Side-chain preferences of a nanobody designed against a MerR family regulator

The target was a MerR family transcriptional regulator from Lactobacillaceae.

Target sequence: MNIQQVAAELLISPDTIRRWERLGMIPPIKRDNNGIRNLTKRDLQWLKFAKLLHAMNISSDFQIEYVKLVMLGKYATLARQTFVEEKLAQLQADYQCLVKQIKQIEQLVENEELD

Starting nanobody (VHH), numbered sequentially along the chain: DVQLVESGGGLVQPGGSLRLSCAASGFTDNITAMGWFRQAPGKEREFIGAILLSSGITFYAVSVKGRFTISRDNSKNTLYLQMNSLRPEDTAVYYCAAMGVNTRTGELEAYWGQGTLVTVSS

Modelled complex:
């Protein structure tokens, strides 16, 4: 598939695909003999994953580092698992902190301390 | 040209410690990680551990986790392997590696030093 076909299918711009590849948010896309990107099913899966993480407001830095670990293959299998587990724990801790802060603000408003 | 020169190998007693160095130069933008491998006589090359150059994340093979530590001096572009609690089975030629992804093929490429011998024997 070419980049225009994939962009249309995923409802993202061709420039977004090029930018995500350049930033390392997806693994490198193979080129044909003419230097033109030849996107595979695997490339589509990575683009769908990148689109999902972007929609979830997950940092591009996390995704960039994850792709680097993926490209190291079998050497980094455990490191990939640990990296995801640590991110999930961080997100859970951040969520609990935000819930506490929201409750504090709600209490101040209910007590008319932020008038 | 990617060039890697290991040093610090030698003879050490079981339970001892040794620090290997790898002086690196000539990195291209596609180099993402540095690491250590080893090869014992008659065995295949074994991954020891690596560091991502961008984040400093380190990771290790199970056989050496807790005993070996990788660090890097960014100002000198030097990779270190601190080996503690050495065992006879750690005897091998130790290789420094630089790893990157070929942007045309998407395949992992590795560049190797010539190696430094570590012998753990009483």
């Amino acid at each position: 598939m070419n980049i225009q076909q994939v962009a249309a299918e995923l409802l993202i711009s061709p420039d977004t695909i090029r930018r995500w590849e350049r930033l390392g948010m997806i693994p490198p896309i193979k080129r044909d003999n003419n230097g033109i990107r030849n996107l595979t099913k695997r490339d589509l899966q990575w683009l769908k994953f990148a689109k999902l993480l972007h929609a979830m407001n997950i940092s591009s830095d996390f995704q960039i580092e994850y792709v680097k670990l993926v490209m190291l293959g079998k050497y980094a299998t455990l490191a990939r698992q640990t990296f995801v587990e640590e991110k999930l724990a961080q997100l859970q801790a951040d969520y609990q902190c935000l819930v506490k802060q929201i409750k504090q603000i709600e209490q101040l408003v209910e007590n008319e301390e932020l008038d | 040209d990617v060039q890697l020169v290991e040093s610090g190998g030698g003879l050490v007693q079981p339970g001892g410690s040794l620090r290997l160095s790898c002086a690196a130069s000539g990195f291209t933008d596609n180099i993402t990680a540095m690491g250590w491998f080893r090869q014992a006589p008659g065995k295949e090359r074994e991954f020891i551990g690596a560091i991502l150059l961008s984040s400093g994340i380190t990771f290790y093979a199970v056989s050496v986790k807790g005993r070996f530590t990788i660090s890097r001096d960014n100002s000198k572009n030097t990779l270190y392997l601190q080996m503690n609690s050495l065992r006879p089975e750690d005897t091998a030629v130790y290789y420094c590696a630089a790893m990157g992804v070929n942007t045309r093929t998407g395949e992992l490429e590795a560049y190797w030093g010539q190696g430094t011998l570590v012998t753990v024997s009483s």

All structures and binding outcomes described here were predicted by computation, and none was measured experimentally.

1. The first swap, S55H in CDR2, was strongly disfavored by the calculation relative to the starting design. The binder's Ser55 had rested against the target's Glu65 and formed a hydrogen bond with it, whereas the histidine variant could not be placed reliably on the target. A small hydroxyl group suits a nearby carboxylate, and the larger imidazole ring probably could not reproduce that geometry.

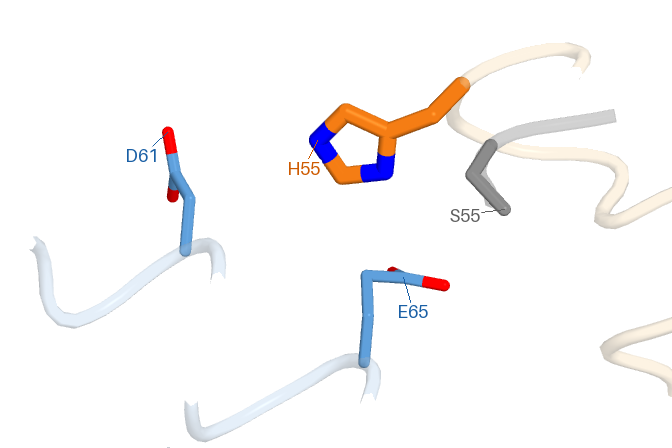
S55H beside target Asp61 and Glu65, with the old side chain in gray, the new one in orange and target residues in blue. Throughout, dashed lines are the polar contacts of just the one model drawn; only those that persist from model to model count as bonds in the text.

2. L52D, also in CDR2, came out far behind the starting design in the prediction. Leu52 had lain against Lys68 and Leu69 on a target helix, and with aspartate no dependable binding arrangement emerged. Although aspartate can pair with lysine, burying a charge beside the nonpolar Leu69 plausibly cost more than such a pairing could return.

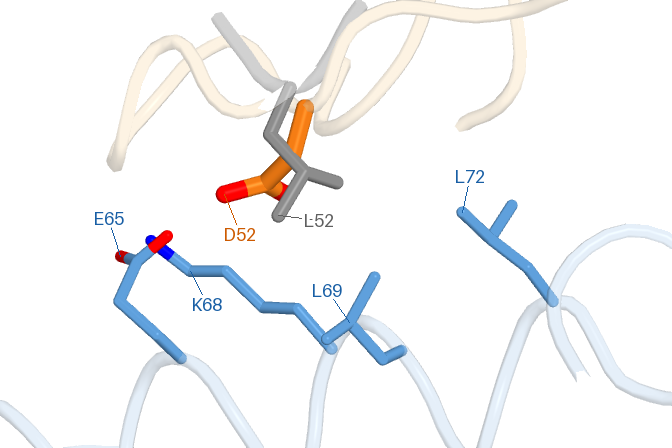
L52D, laid onto the earlier design's pose, with target Glu65, Lys68, Leu69 and Leu72.

3. The CDR1 swap A33V was computed to be highly unfavorable. The methyl group of Ala33 had touched the target's Leu72, but the valine variant had no well-defined position on the target. Valine is chemically a good partner for leucine, so the likelier difficulty was a lack of room for its branched side chain.

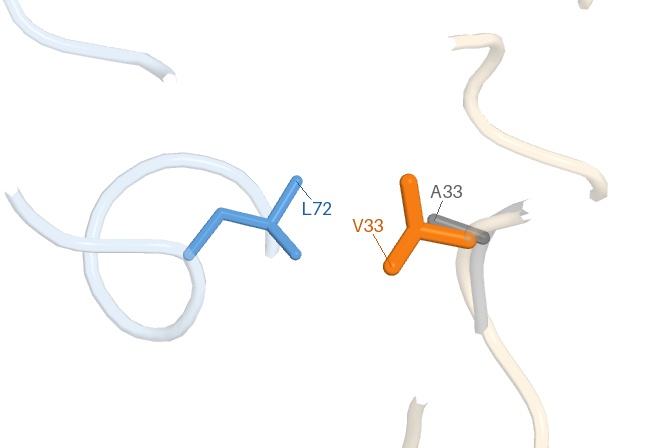
A33V next to target Leu72.

4. L52I was heavily disfavored by the calculation. The packing of Leu52 against target Lys68 and Leu69 gave way to an uncertain complex. Isoleucine matches leucine in size and nonpolar character but branches closer to the backbone, which suggested that shape mattered here as well as hydrophobicity.

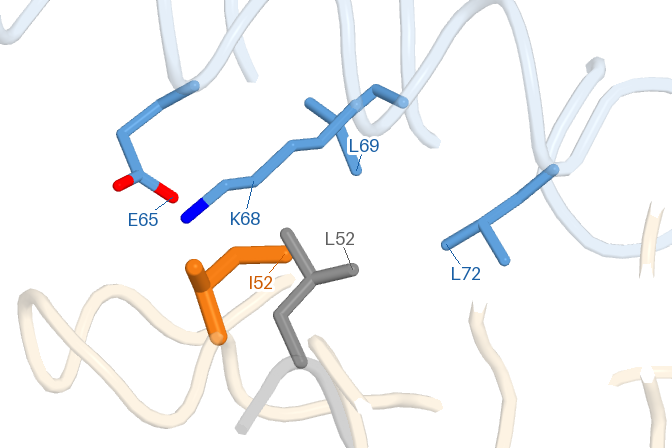
L52I among target Glu65, Lys68, Leu69 and Leu72.

5. An aromatic swap at the same position, L52F, finished far behind in the prediction. Where leucine had fitted against the target's Lys68 and Leu69, phenylalanine yielded no convincing docked arrangement. Its broad, rigid ring may have been too large to settle against this part of the helix.

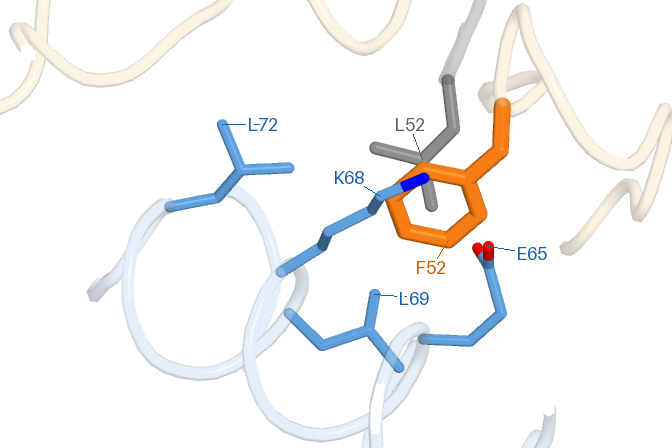
L52F facing target Glu65, Lys68, Leu69 and Leu72.

6. In CDR3, L108I was computed to be much less favorable than the starting design. Leu108 had contacted the target's Tyr75, as had the binder's framework residues Phe37 and Phe47. With isoleucine, the placement of the binder became unreliable. Moving the branch point may have disturbed this nonpolar group around the tyrosine ring or altered the path of the loop.

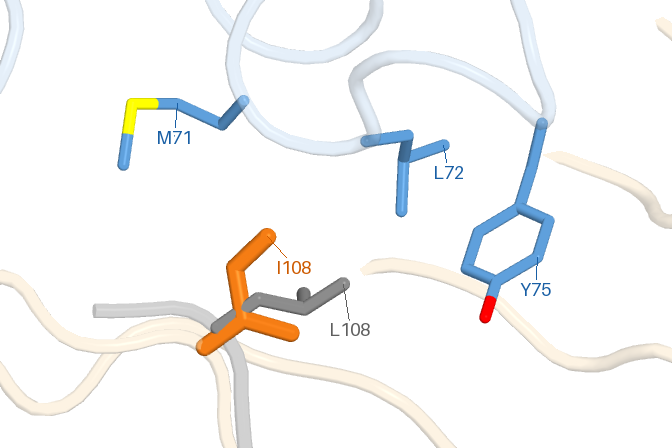
L108I with target Met71, Leu72 and Tyr75.

7. The calculation strongly disfavored S54K in CDR2. Ser54 had been hydrogen-bonded to the target's Glu65 and Lys68, while the lysine variant gave no trustworthy complex. Any attraction to Glu65 was perhaps outweighed by the bulk of the new side chain and by repulsion from the like-charged Lys68.

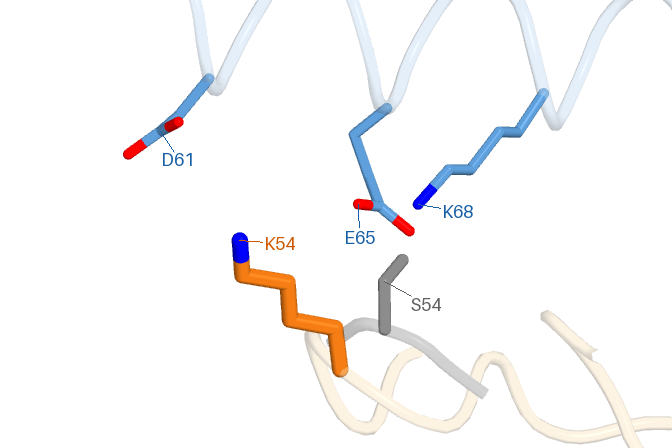
S54K near target Asp61, Glu65 and Lys68.

8. T105Q, in CDR3, came out ahead in the prediction, and this variant replaced the starting design as the current lead. Neither Thr105 nor Gln105 made a persistent contact with the target, so the contacts did not explain the gain. An indirect effect on loop conformation was possible, since glutamine lacks threonine's branch next to the backbone.

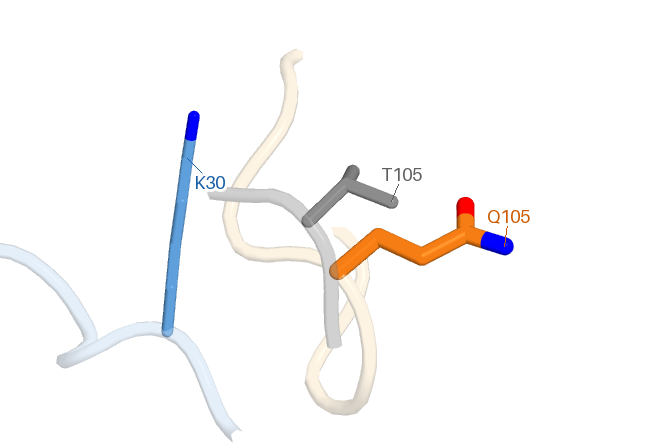
T105Q shown with target Lys30.

9. T32N in CDR1 was computed to be highly unfavorable against the current lead, which now carried Gln105. In that design Thr32 leaned on the target's Lys68, but with asparagine the binding mode was unresolved. Threonine offers a methyl group that can meet the hydrocarbon stem of lysine, and a more polar amide may have been a poor substitute.

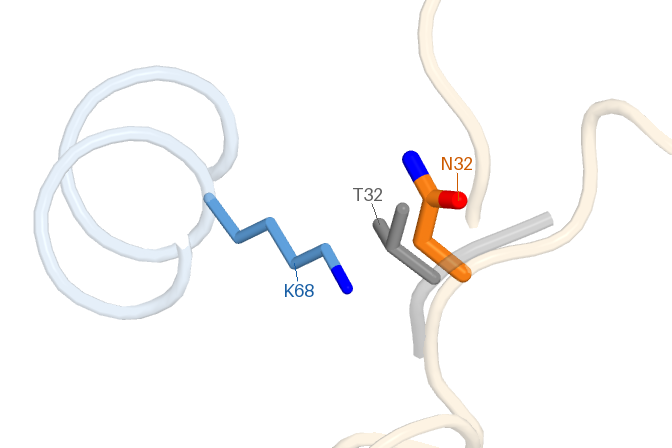
T32N beside target Lys68.

10. A33T fell far behind the current lead in the prediction. Alanine had sat against target Leu72, and threonine left the complex poorly defined. Threonine resembles valine in shape while being more polar, so their shared outcome pointed toward crowding as the common cause.

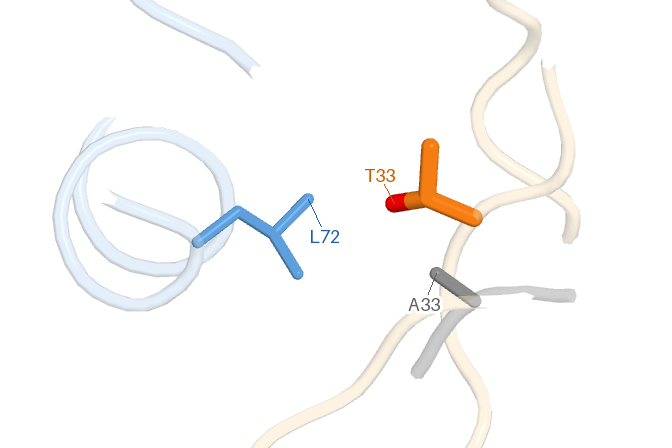
A33T alongside target Leu72.

11. The CDR3 swap A110I was favored by the calculation and was carried forward, making T105Q/A110I the current lead. Ala110 had made no lasting contact, whereas Ile110 reached the target's Tyr75. The binder's Met99 also gained contact with that tyrosine. The longer nonpolar side chain probably covered a part of the aromatic ring that alanine had been too short to reach.

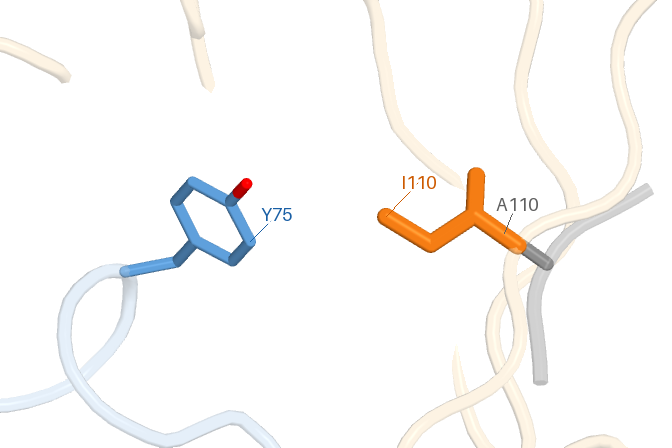
A110I next to target Tyr75.

12. A33F was strongly disfavored by the calculation. In place of the compact contact between Ala33 and target Leu72, there was no reliable arrangement to inspect. Aliphatic, polar and aromatic replacements had now all fared badly, consistent with a space that admitted little more than a methyl group.

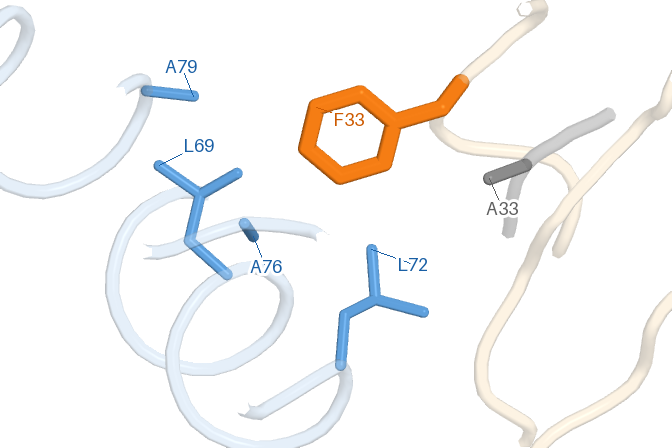
A33F with target Leu69, Leu72, Ala76 and Ala79.

13. F59I, in CDR2, came out behind the current lead in the prediction. Phe59 had spanned the target's Leu69, Leu72, Tyr75, Ala76 and Ala79. Ile59 still met Leu69, Ala76 and Ala79 but lost Leu72 and Tyr75. This broad nonpolar patch appeared to suit a flat aromatic ring better than a shorter side chain that covered only part of it.

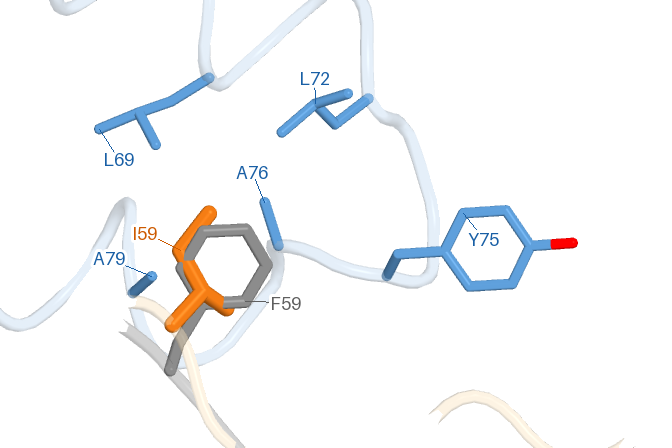
F59I against target Leu69, Leu72, Tyr75, Ala76 and Ala79.

14. The nearby CDR2 swap I57Y was computed to be favorable, and the current lead became I57Y/T105Q/A110I. Ile57 had contacted the target's Phe83, and Tyr57 kept that contact while extending to Leu69. The gain plausibly came from a larger ring that could bridge the aromatic and aliphatic parts of this surface. No hydrogen bond from its hydroxyl to the target was evident.

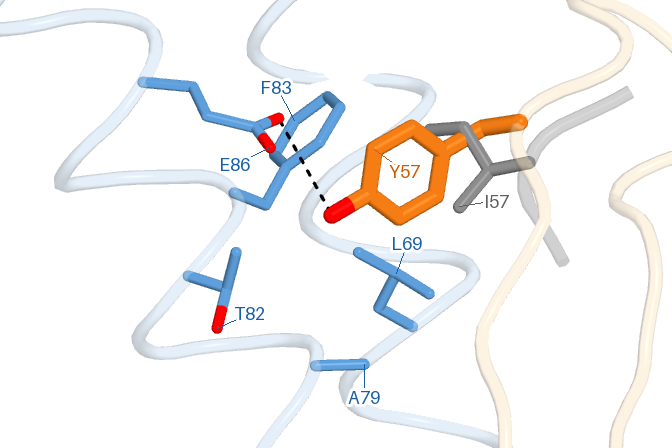
I57Y among target Leu69, Ala79, Thr82, Phe83 and Glu86.

15. L52V was disfavored by the calculation. In the current lead Leu52 rested on target Leu69, whereas Val52 only grazed Glu65, Lys68, Leu69 and Leu72. Valine was probably too short to pack closely against the helix. The setback was milder than in earlier rounds at this position, but those had used the starting design, so the difference could not be assigned to valine alone.

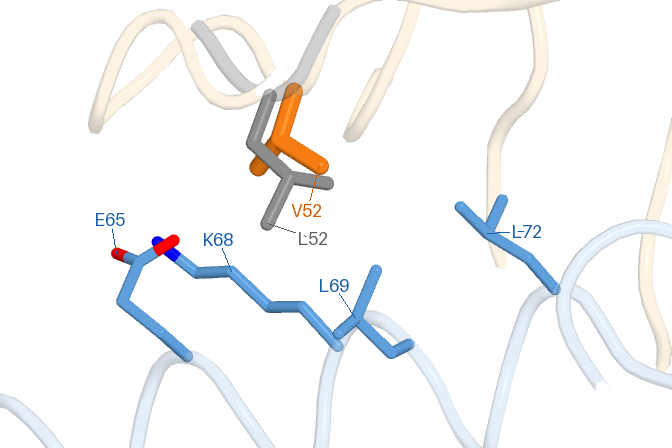
L52V with target Glu65, Lys68, Leu69 and Leu72.

16. I110L came out about level with the current lead in the prediction, and Ile110 was retained. Leucine lay against the target's Tyr75 just as isoleucine had. Unlike binder positions 52 and 108, this site seemed to accept either branching pattern, provided the nonpolar side chain reached the ring.

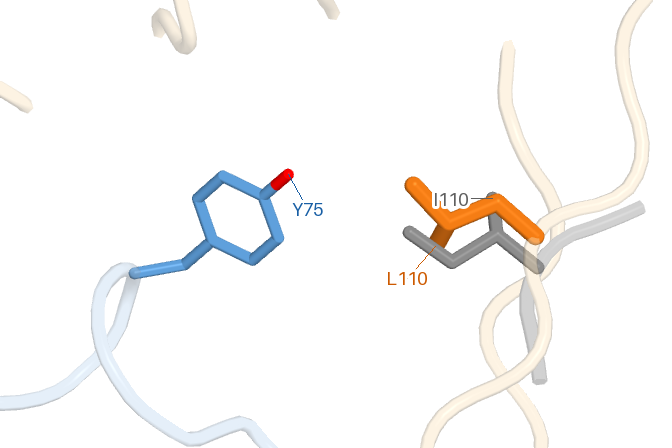
I110L beside target Tyr75.

17. G106F in CDR3 was computed to be roughly neutral and was not carried forward. Gly106 had only brushed the target's Pro28 and Met71, while Phe106 settled against Pro28 and Lys30 in a target loop. The added packing brought no clear predicted benefit, perhaps because it was offset by the loss of glycine's backbone freedom.

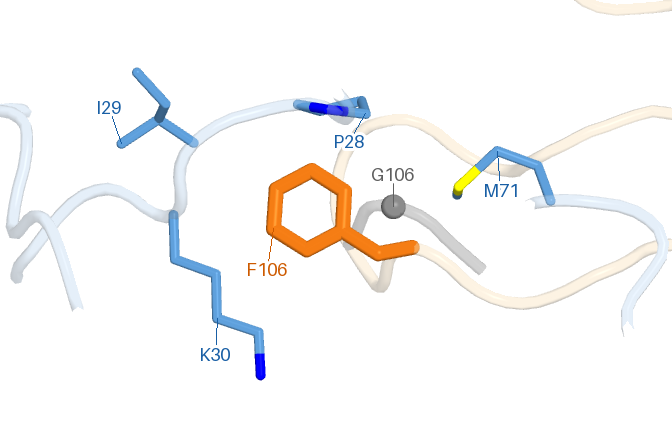
G106F near target Pro28, Ile29, Lys30 and Met71.

18. S54G was neither favored nor disfavored by the calculation, so serine stayed. Glycine gave up the hydrogen bonds to target Glu65 and Lys68 and kept only a glancing contact with Lys68. Elsewhere, the binder's Leu52 gained contact with Lys68, and its Val101 with target Pro28. Either the hydrogen bonds contributed little or the new packing compensated for them. The earlier S54K result was therefore more likely due to lysine's size or charge than to the missing hydroxyl.

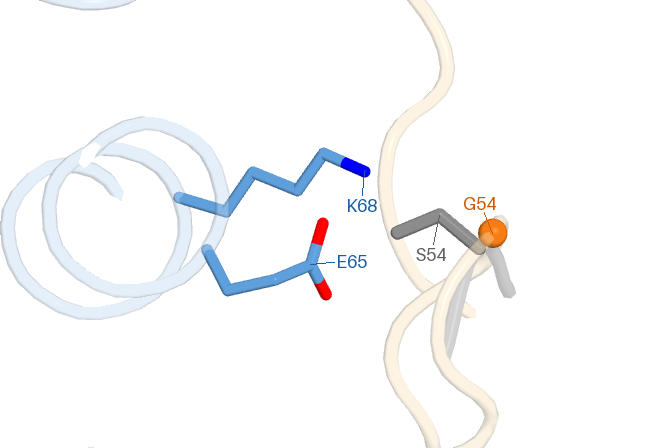
S54G with target Glu65 and Lys68.

19. S55Y came out behind the current lead in the prediction. Tyr55 still lay against the target's Glu65 but lacked the hydrogen bond that Ser55 had made. Tyrosine carries its hydroxyl much farther from the backbone, presumably out of position for the carboxylate. Together with S55H, this suggested a preference for a small hydrogen-bond donor.

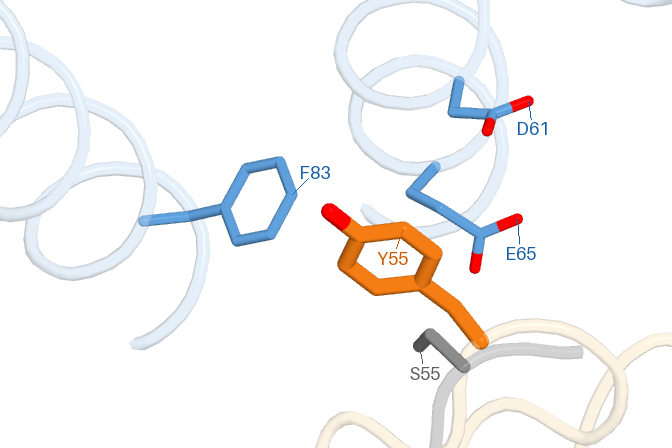
S55Y near target Asp61, Glu65 and Phe83.

The best design overall was I57Y/T105Q/A110I. It came out far ahead of the starting design in the prediction, although its interface was modelled with only moderate confidence.

Final sequence: DVQLVESGGGLVQPGGSLRLSCAASGFTDNITAMGWFRQAPGKEREFIGAILLSSGYTFYAVSVKGRFTISRDNSKNTLYLQMNSLRPEDTAVYYCAAMGVNTRQGELEIYWGQGTLVTVSS

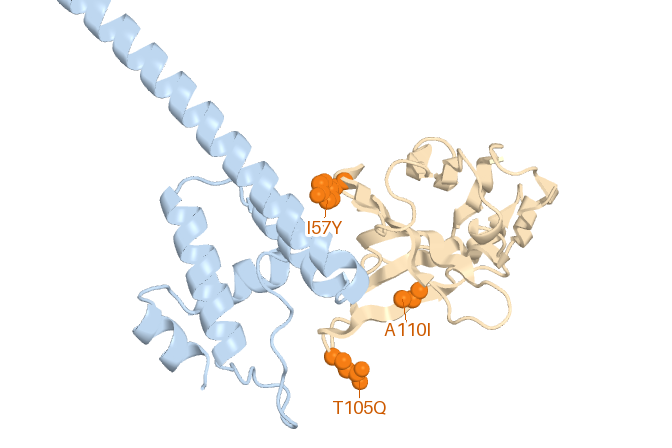
The whole final complex, with the target in pale blue, the binder in pale orange and the side chains changed by I57Y/T105Q/A110I as orange spheres.

The predictions favored a binder that covered the target's largely nonpolar helical surface with closely fitting side chains. Aromatic rings were preferred to isoleucine at binder positions 57 and 59, where Tyr57 met target Leu69 and Phe83, and Phe59 covered target Leu69, Leu72, Ala76 and Ala79. The target's Tyr75 was surrounded by the binder's Phe37, Phe47, Leu108 and Ile110, with leucine preferred at 108 and either isoleucine or leucine serving at 110. The binder's Met99 and Val101 contacted target Leu72 and Met71, respectively, but like the framework phenylalanines they were never varied.

Elsewhere on the binder, the calculation favored alanine at 33 against target Leu72, leucine at 52 against Leu69, threonine at 32 against Lys68, and a hydrogen-bonding serine at 55 beside Glu65. Position 54 accepted serine or glycine, and glutamine was favored at 105 without any lasting contact. The predictions argued against enlarging binder residues 33 or 55, placing lysine at 54 or asparagine at 32, changing the size, branching or charge of Leu52, and moving the branch of Leu108. Added bulk was computed to help where it extended packing over the helical surface, at 57 and 110, and made little difference at 106, opposite the target loop.